# Mutational analysis of an antibody Fv against a secondary thiamine-phosphate synthase enzyme

The target was a secondary thiamine-phosphate synthase enzyme from Pseudomonadota.

Target sequence: MKQEFFNLKITTNGQKLYEFTDQTIQWINKNNFKNGILNLSIQHTSASLIVQENADPDVQTDLINYFDKLVPMDNKLYVHTTEGKDDMPAHIKSSLTNNQISLSIKDSELLLGTWQGLYLFEHRLEQQNRSIIHHFIGDI

Starting heavy and light variable domains: VH: EVQLVESGGGLVQPGGSLRLSCAASGFTITRSLMHWVRQAPGKGLEWVASIDPDTGETYYADSVKGRFTISADTSKNTAYLQMNSLRAEDTAVYYCARSNGPLSRFSAEYWGQGTLVTVSS VL: DIQMTQSPSSLSASVGDRVTITCRASQSISDYLAWYQQKPGKAPKLLIYSASKLLSGVPSRFSGSRSGTDFTLTISSLQPEDFATYYCQQIRGRGPWTFGQGTKVEIK

Co-folded model of the target and the binder:
């Protein structure tokens, strides 16, 4: 049983889904992971992780618009307002989504469906630097 | 090494049928999209059909809907194209191709060398 | 259906020339576009995916870019092995996935 760590860094520029599936698979292939579990953790409270459809960009547009309606950037709604009008909404959106993703690796393949991608969901408006910890436990 | 090998092409009369096979090796066709793309002599590429072998979902160009059926047999690691009611305009080299999972997700990274289908009286 | 209008249909160029090929999508396709190279008698070969990402092993003289629904393949310094026909393909959604008509790059 082996363990391996990789810190993926992504620079984001506004509210968007940032796919990183390719980077994760490249890391798996580079290290010849055979079978195991891969845990992904985002090290932030104003961005989150999701597994989402990678084929139709309209899905991403609709998700962003829906969360903006659900959690408005309106300081009258929140007590925490000192870090900009997007900050408390970002915390809420992150709380409603995921900070971790658990994935399986079998026969050196990341087990995702054809239409599934791994995404960083950025909730802040300004440029951010985000860290996603990859932690593999398994056989090499 | 990844290989795709097409077979089943040949000469057929209009209205006839052919079944093309695409045998895959060096990877399993699960977790992929498998495609058929054709090229008429002296013409460009035309996407024909695709299948997700894991779910069985299929996709067709309008020009072949109702006449062609794409399928996959994961136990044989093979994709198929059943072509019925063939027309002269179906004359082409038929390529099998694969989108290699998430890395080039919807782009066809691997191609076979093609099999010629000629529809002529 | 999303139509891809590729231009020019052919061009003549010399070794060392900068070559630019364009595709225009009839509607938004985001970055979901691929570029292929095809030599006579051979299967197509993927060069660029996601509009601008170079496939591993493809020479760095190839590059892709997007401006709205306009996509460009650039060969910065044409080499003898680059004389071929080039195709774009839109890969938005769950099909149909349509190709451009192709651009033949010929030796001048």
């Amino acid at each position: 049983m082996k363990q391996e760590f990789f810190n993926l860094k992504i620079t984001t520029n506004g509210q968007k889904l940032y796919e990183f599936t390719d980077q994760t698979i490249q890391w798996i292939n580079k290290n010849n992971f055979k079978n195991g579990i891969l845990n992904l953790s985002i090290q932030h409270t104003s961005a989150s992780l999701i597994v989402q459809e990678n084929a139709d960009p309209d899905v991403q547009t609709d998700l962003i618009n829906y969360f903006d309606k659900l959690v408005p950037m309106d300081n009258k709604l929140y007590v925490h307002t000192t870090e900009g009008k997007d900050d408390m909404p970002a915390h809420i959106k992150s709380s409603l989504t995921n900070n971790q993703i658990s994935l399986s690796i079998k026969d050196s393949e990341l087990l995702l469906g054809t239409w599934q991608g791994l995404y960083l969901f950025e909730h802040r408006l300004e440029q951010q630097n985000r860290s996603i910890i990859h932690h593999f436990i398994g056989d090499i | 090494e990844v290989q795709l090998v097409e077979s089943g092409g040949g000469l057929v009369q209009p209205g006839g049928s052919l079944r093309l096979s695409c045998a895959a090796s060096g990877f399993t066709i699960t977790r992929s999209l498998m495609h058929w793309v054709r090229q008429a002599p002296g013409k460009g590429l035309e996407w024909v059909a695709s299948i997700d072998p894991d779910t069985g979902e299929t996709y067709y160009a309008d020009s072949v809907k109702g006449r062609f059926t794409i399928s996959a047999d994961t136990s044989k690691n093979t994709a198929y194209l059943q072509m019925n009611s063939l027309r002269a305009e179906d004359t082409a080299v038929y390529y099998c191709a694969r989108s290699n999972g998430p890395l080039s997700r919807f782009s066809a990274e691997y191609w076979g060398q093609g099999t010629l289908v000629t529809v002529s009286s | 259906d999303i139509q891809m209008t590729q231009s020019p249909s052919s061009l003549s160029a010399s070794v060392g020339d900068r070559v630019t090929i364009t595709c225009r999508a009839s509607q938004s396709i985001s970055d979901y576009l691929a570029w292929y190279q095809q030599k006579p008698g051979k299967a197509p070969k993927l060069l660029i995916y996601s509009a601008s990402k170079l496939l591993s092993g493809v020479p760095s003289r190839f590059s892709g870019s997007r401006s709205g629904t306009d996509f460009t393949l650039t060969i910065s310094s044409l080499q003898p092995e680059d004389f071929a026909t080039y195709y774009c393909q839109q890969i938005r959604g769950r099909g149909p996935w349509t190709f451009g008509q192709g651009t033949k790059v010929e030796i001048k």

The site combined acidic target residues (Glu19, Asp22, Glu53, Asp56, Asp58 and Glu109) with a helical surface at Thr21 and Ile25, a stretch from Asn54 to Pro57, and a loop from Leu111 to Trp115. All structures and outcomes were computed, with nothing measured in a laboratory.

Antibody residues are labelled heavy or light and numbered sequentially along each chain. Each mutant was built on and compared with the template, the best design at that point.

## 1. Heavy Ser104Tyr + Phe106His

The heavy Ser104Tyr + Phe106His mutant was predicted to bind more strongly than the starting design. In CDR-H3, Ser104 had made no stable contact, whereas Tyr104 packed against target Asp22 and hydrogen-bonded to it through its own backbone. His106 kept the phenylalanine's packing on target Asn54, Ala55 and Trp115, and added hydrogen bonds to Asn54 and the Thr114 backbone. A polar ring appeared to suit this partly polar surface, although either mutation could have supplied the gain. This mutant became the template.

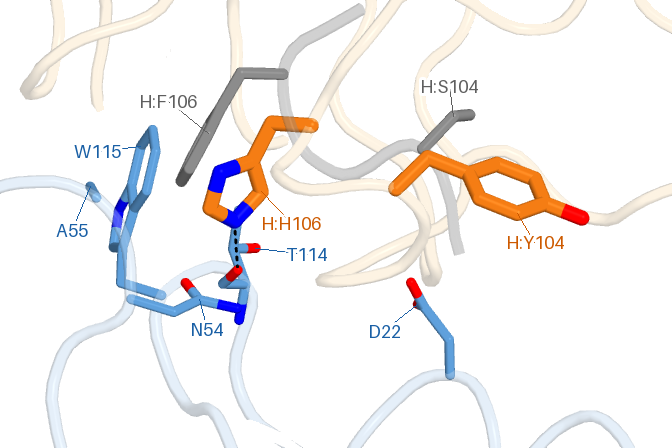
Heavy Ser104Tyr + Phe106His, with old side chains in gray, new ones in orange, and target Asp22, Asn54, Ala55, Thr114 and Trp115 in blue. Dashes in these pictures mark polar contacts in a single prediction; a bond that most other predictions lack is treated as absent in the text.

## 2. Heavy Tyr104Phe + His106Phe

Compared with the template, heavy Tyr104Phe + His106Phe produced looser predicted binding. Phe104 only grazed target Asp22. Phe106 preserved the histidine's packing but could not form its hydrogen bonds to target Asn54 and Thr114. Aromatic bulk alone therefore seemed insufficient at one or both positions.

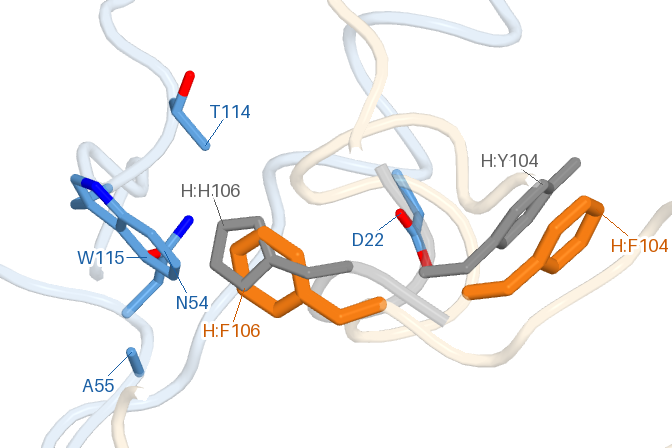
Heavy Tyr104Phe + His106Phe with target Asp22, Asn54, Ala55, Thr114 and Trp115.

## 3. Heavy Glu57Met + Tyr104Met

Heavy Glu57Met + Tyr104Met was predicted to destabilize binding. In CDR-H2, Glu57 had only brushed target Trp115, and Met57 found no lasting partner. Met104 lost the tyrosine's packing and backbone hydrogen bond at target Asp22, and light Tyr49 also lost its packing there. Poorer coverage of Asp22 was the likelier cause.

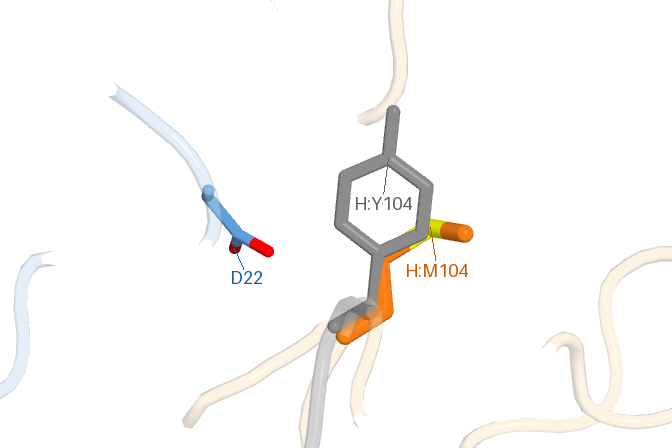
Heavy Tyr104Met beside target Asp22.

## 4. Heavy Ala108Leu + Glu109Asp

Heavy Ala108Leu + Glu109Asp left the modelled grip about as it was. Neither CDR-H3 position had steady contact with the target before or after, which probably explained the tolerance. Some contacts elsewhere lapsed, including those of heavy Tyr59 and light Trp97 with target Trp115, without evident cost. The template was retained.

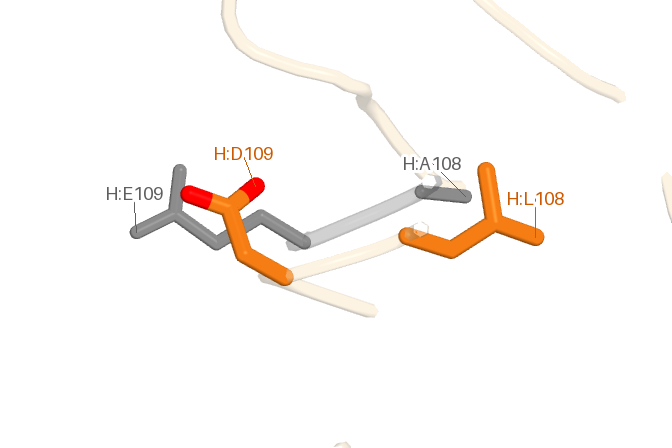
Heavy Ala108Leu + Glu109Asp, with no target residue near enough to be drawn.

## 5. Heavy Pro53Thr + Leu103Gln

Heavy Pro53Thr + Leu103Gln yielded a binder expected to grip the target more firmly. Position 53, in CDR-H2, made no stable contact as either residue. In CDR-H3, Leu103 had packed on target Asp22 and Ile25, while Gln103 kept only Ile25, and heavy Pro102 gained packing on target Thr114. The contacts did not clearly explain the gain; glutamine may have suited the acidic surroundings, or Thr53 may have acted through loop shape. Both mutations were carried forward in the new template.

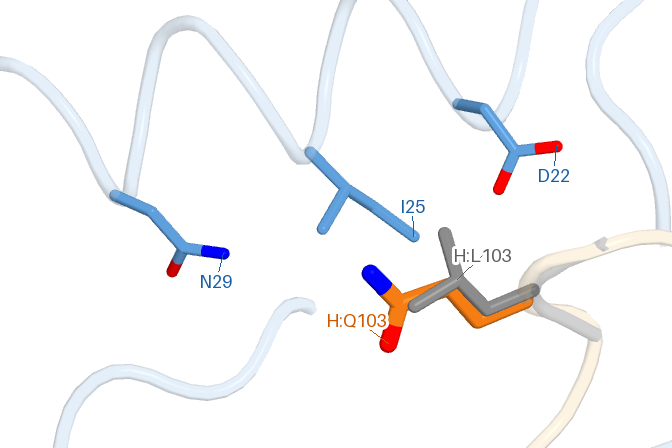
Heavy Leu103Gln with target Asp22, Ile25 and Asn29.

## 6. Heavy Asn100Leu + light Tyr32Asp

The heavy Asn100Leu + light Tyr32Asp mutant was predicted to bind far less strongly. It could not be placed reliably on the target, so its new contacts were unknown. Heavy Asn100 had made only marginal contact with target Glu109. Light Tyr32, in CDR-L1, had lain against target Asn54, Ala55 and Pro57 and hydrogen-bonded to the Asn54 backbone. Exchanging that ring for a negative charge near an acidic surface was a plausible cause.

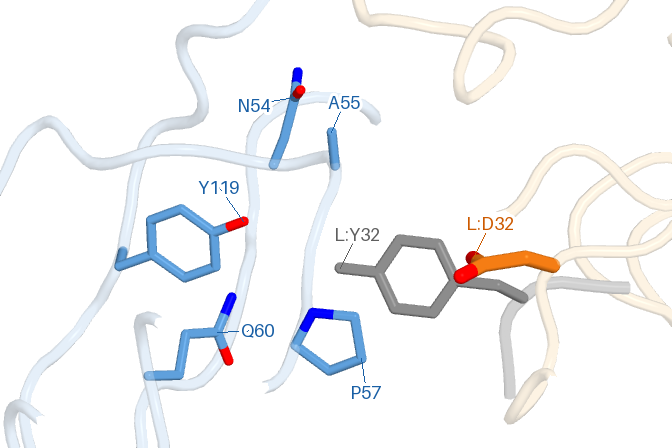
Light Tyr32Asp with target Asn54, Ala55, Pro57, Gln60 and Tyr119.

## 7. Heavy Leu33Phe + Tyr59Ala

Relative to the template, heavy Leu33Phe + Tyr59Ala gave much looser predicted binding. Both original residues, in CDR-H1 and CDR-H2 respectively, had packed on target Trp115. Phe33 kept that contact and reached target Thr114, but Ala59 no longer engaged the target. The loss of a ring beside Trp115, crowding by the larger Phe33, or both may have been responsible.

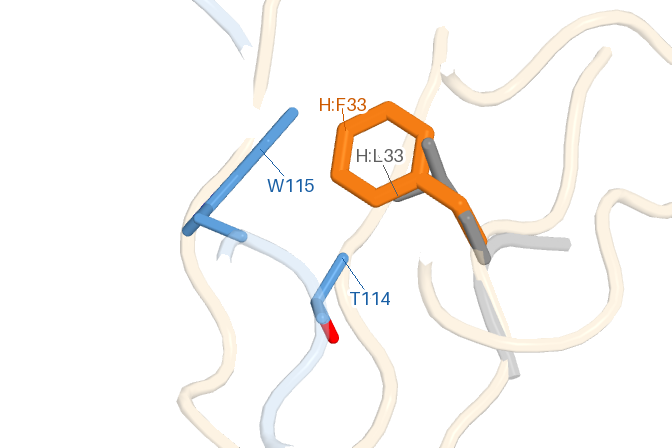
Heavy Leu33Phe with target Thr114 and Trp115.

## 8. Heavy Leu33Phe + Asn100Gly

Heavy Leu33Phe + Asn100Gly was computed to be strongly destabilizing for binding. Phe33 again packed on target Thr114 and Trp115, while Gly100 gave up a faint contact with target Glu109. Heavy Tyr104 lost its hold on target Asp22, and heavy Pro102 left Thr114. A second large decline cast suspicion on Phe33, although glycine may also have loosened CDR-H3.

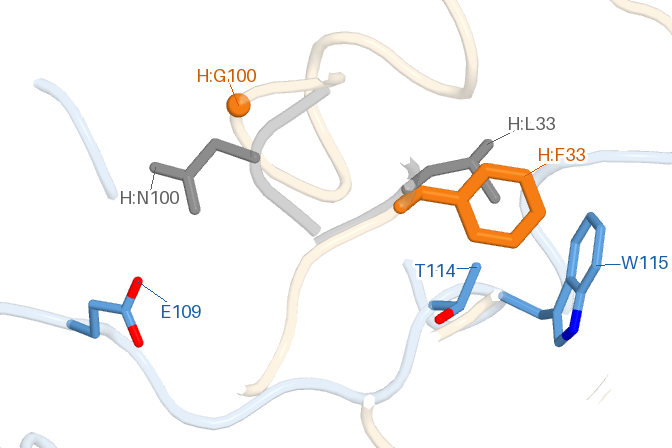
Heavy Leu33Phe + Asn100Gly with target Glu109, Thr114 and Trp115.

## 9. Light Tyr32Thr + Tyr49Arg

With light Tyr32Thr + Tyr49Arg, the predicted grip was greatly loosened. Thr32 scarcely reached target Ala55, forfeiting the tyrosine's broad packing and its hydrogen bond to the target Asn54 backbone. At framework position 49, arginine replaced packing on target Asp22 with a salt bridge, and light Lys53 formed one too. However, heavy Tyr104 disengaged from Asp22, and heavy His106 lost its hydrogen bond to Asn54. Added charge pairing apparently could not offset these losses.

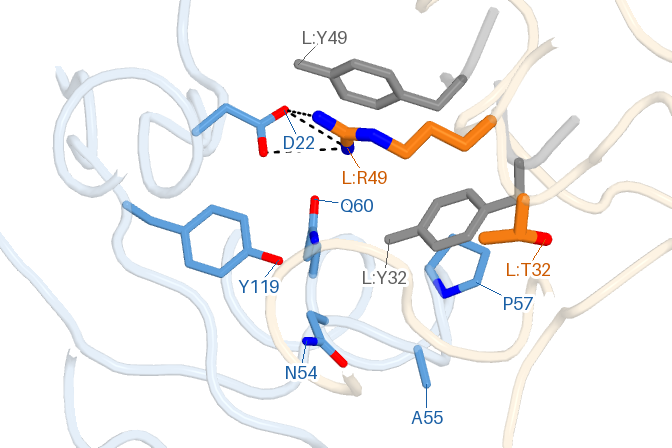
Light Tyr32Thr + Tyr49Arg with target Asp22, Asn54, Ala55, Pro57, Gln60 and Tyr119.

## 10. Light Tyr49Glu + Arg92Leu

Light Tyr49Glu + Arg92Leu yielded a binder modelled to grip far less firmly. Glu49 lost contact with target Asp22, which would tend to repel it. In CDR-L3, Leu92 retained the arginine's packing on target Pro57 but not its salt bridges to Asp56 and Asp58. Heavy Tyr104 and His106 also lost hydrogen bonds. Both mutations made the binder more negative, which probably suited this acidic site poorly.

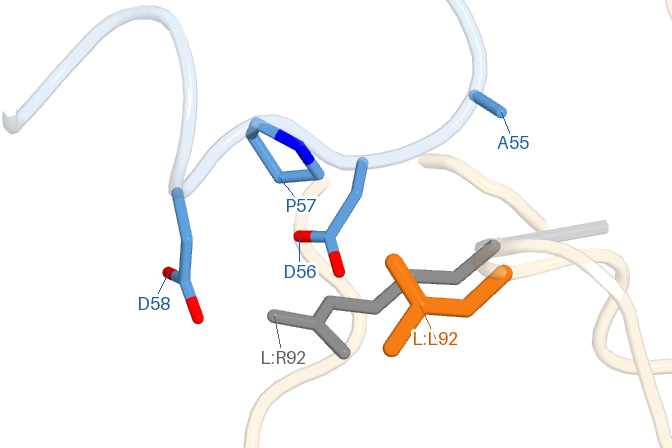
Light Arg92Leu with target Ala55, Asp56, Pro57 and Asp58.

## 11. Heavy Gly101Gln + Tyr104Arg

The heavy Gly101Gln + Tyr104Arg mutant was expected to bind less strongly. Gln101 packed on and hydrogen-bonded to target Thr114, which the glycine had merely skimmed. Arg104 kept the backbone hydrogen bond to target Asp22, but lost the packing and formed no salt bridge. Heavy Leu33 lost its packing on target Trp115, as did heavy His106 on Asn54 and Ala55, suggesting that the new side chains disturbed their neighbours' fit.

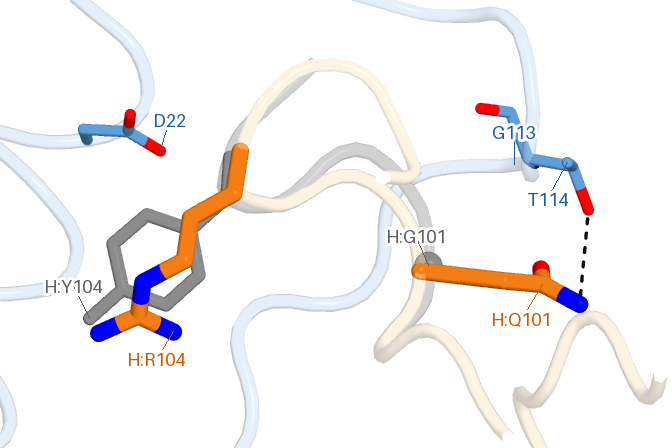
Heavy Gly101Gln + Tyr104Arg with target Asp22, Gly113 and Thr114.

## 12. Light Ser30Asp + Arg94Lys

Light Ser30Asp + Arg94Lys produced predicted binding roughly equivalent to the template's. In CDR-L1, Asp30 packed on target Pro57 as the serine had. In CDR-L3, Lys94 preserved both the salt bridge to target Glu53 and the packing on Trp115, so either long, positive side chain seemed adequate. Light Tyr32 lost its hydrogen bond without apparent penalty. The template was unchanged.

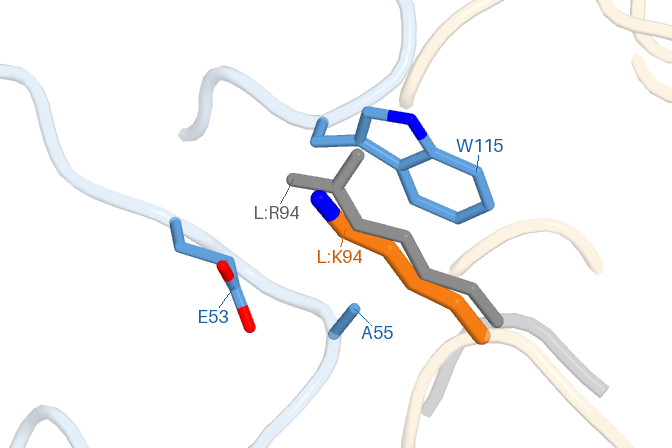
Light Arg94Lys with target Glu53, Ala55 and Trp115.

## 13. Heavy Tyr59Asp + light Tyr49Gly

Heavy Tyr59Asp + light Tyr49Gly was predicted to destabilize binding severely. The tyrosines had packed on target Trp115 and Asp22 respectively, and neither replacement held a contact. Heavy Pro102 also left target Leu112 and Thr114, while heavy Gln103 shifted from Ile25 to Asp22. Removing both rings may have let CDR-H3 settle differently.

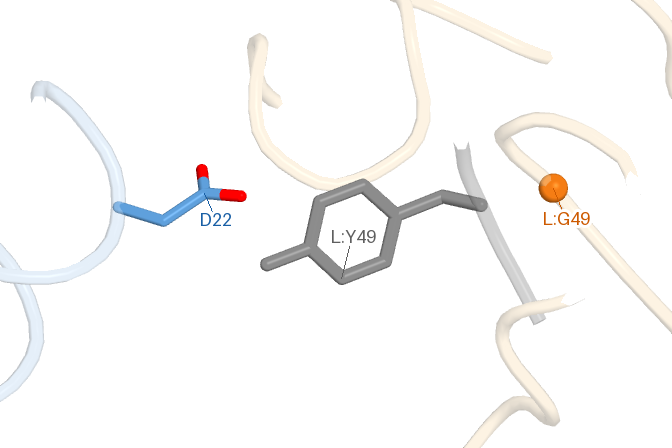
Light Tyr49Gly beside target Asp22.

## 14. Heavy Leu33Glu + light Arg94Tyr

Heavy Leu33Glu + light Arg94Tyr sharply loosened the computed grip. Heavy Glu33 packed on target Thr114 instead of Trp115, bringing a charge to a hydrophobic position. Light Tyr94 packed on target Ala55 and Trp115, but offered Glu53 only a hydrogen bond in place of the salt bridge. Either the lost hydrophobic contact or the lost charge pair could have accounted for the decline.

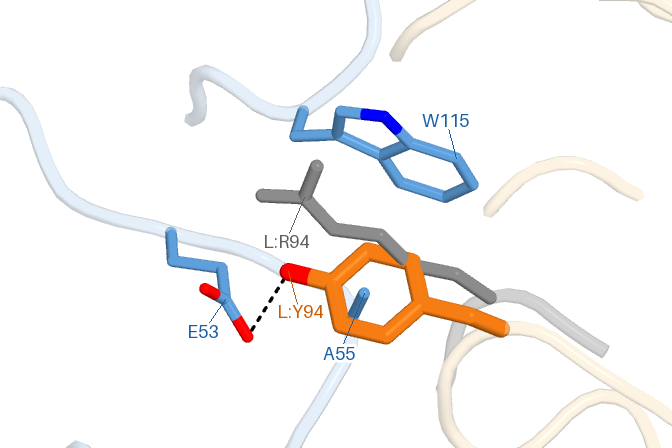
Light Arg94Tyr with target Glu53, Ala55 and Trp115.

## Final design and target preferences

The best design was mutant 5, carrying heavy Pro53Thr + Leu103Gln + Ser104Tyr + Phe106His. Its interface was modelled with confidence, and it was predicted to bind far more strongly than the starting design.

Final sequences: VH: EVQLVESGGGLVQPGGSLRLSCAASGFTITRSLMHWVRQAPGKGLEWVASIDTDTGETYYADSVKGRFTISADTSKNTAYLQMNSLRAEDTAVYYCARSNGPQYRHSAEYWGQGTLVTVSS VL: DIQMTQSPSSLSASVGDRVTITCRASQSISDYLAWYQQKPGKAPKLLIYSASKLLSGVPSRFSGSRSGTDFTLTISSLQPEDFATYYCQQIRGRGPWTFGQGTKVEIK

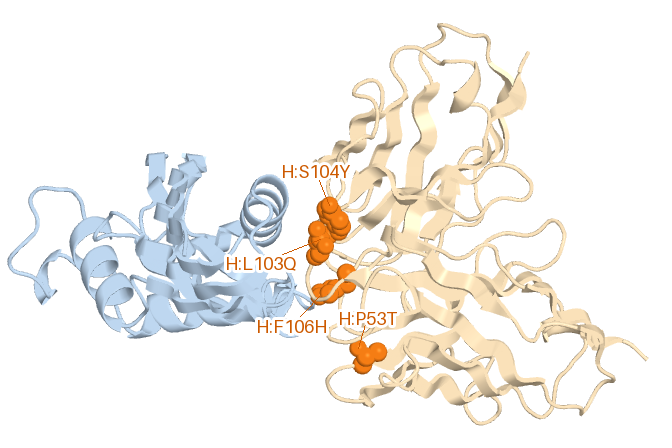
The final complex, with the target in pale blue, the binder in pale orange, and side chains differing from the start as orange spheres.

Because mutations were made in pairs, preferences at single positions remained inferences. The predictions favored positive side chains facing the target's acidic residues: light Arg92 at Asp56 and Asp58, and arginine or lysine at light 94 for Glu53. Heavy Arg31 and Arg105 paired with target Glu109 and Glu19 but were never varied. Target Asp22 was an exception, best served by packing from heavy Tyr104 and light Tyr49, with heavy Gln103 nearby on Ile25.

Around target Trp115, the predictions favored a moderately sized hydrophobic residue at heavy 33 and a ring at heavy 59, supported by light Trp97. Rings able to hydrogen-bond were preferred near target Asn54, namely heavy His106 and light Tyr32.

The changes to avoid, on these predictions, were replacing the interface tyrosines, neutralizing light 92 or 94, enlarging or charging heavy 33, and placing acidic residues at light 32, light 49 or heavy 59. Substitutions at heavy 100 appeared only in much poorer mutants, whereas those at light 30 and heavy 108 and 109 were tolerated without predicted gain.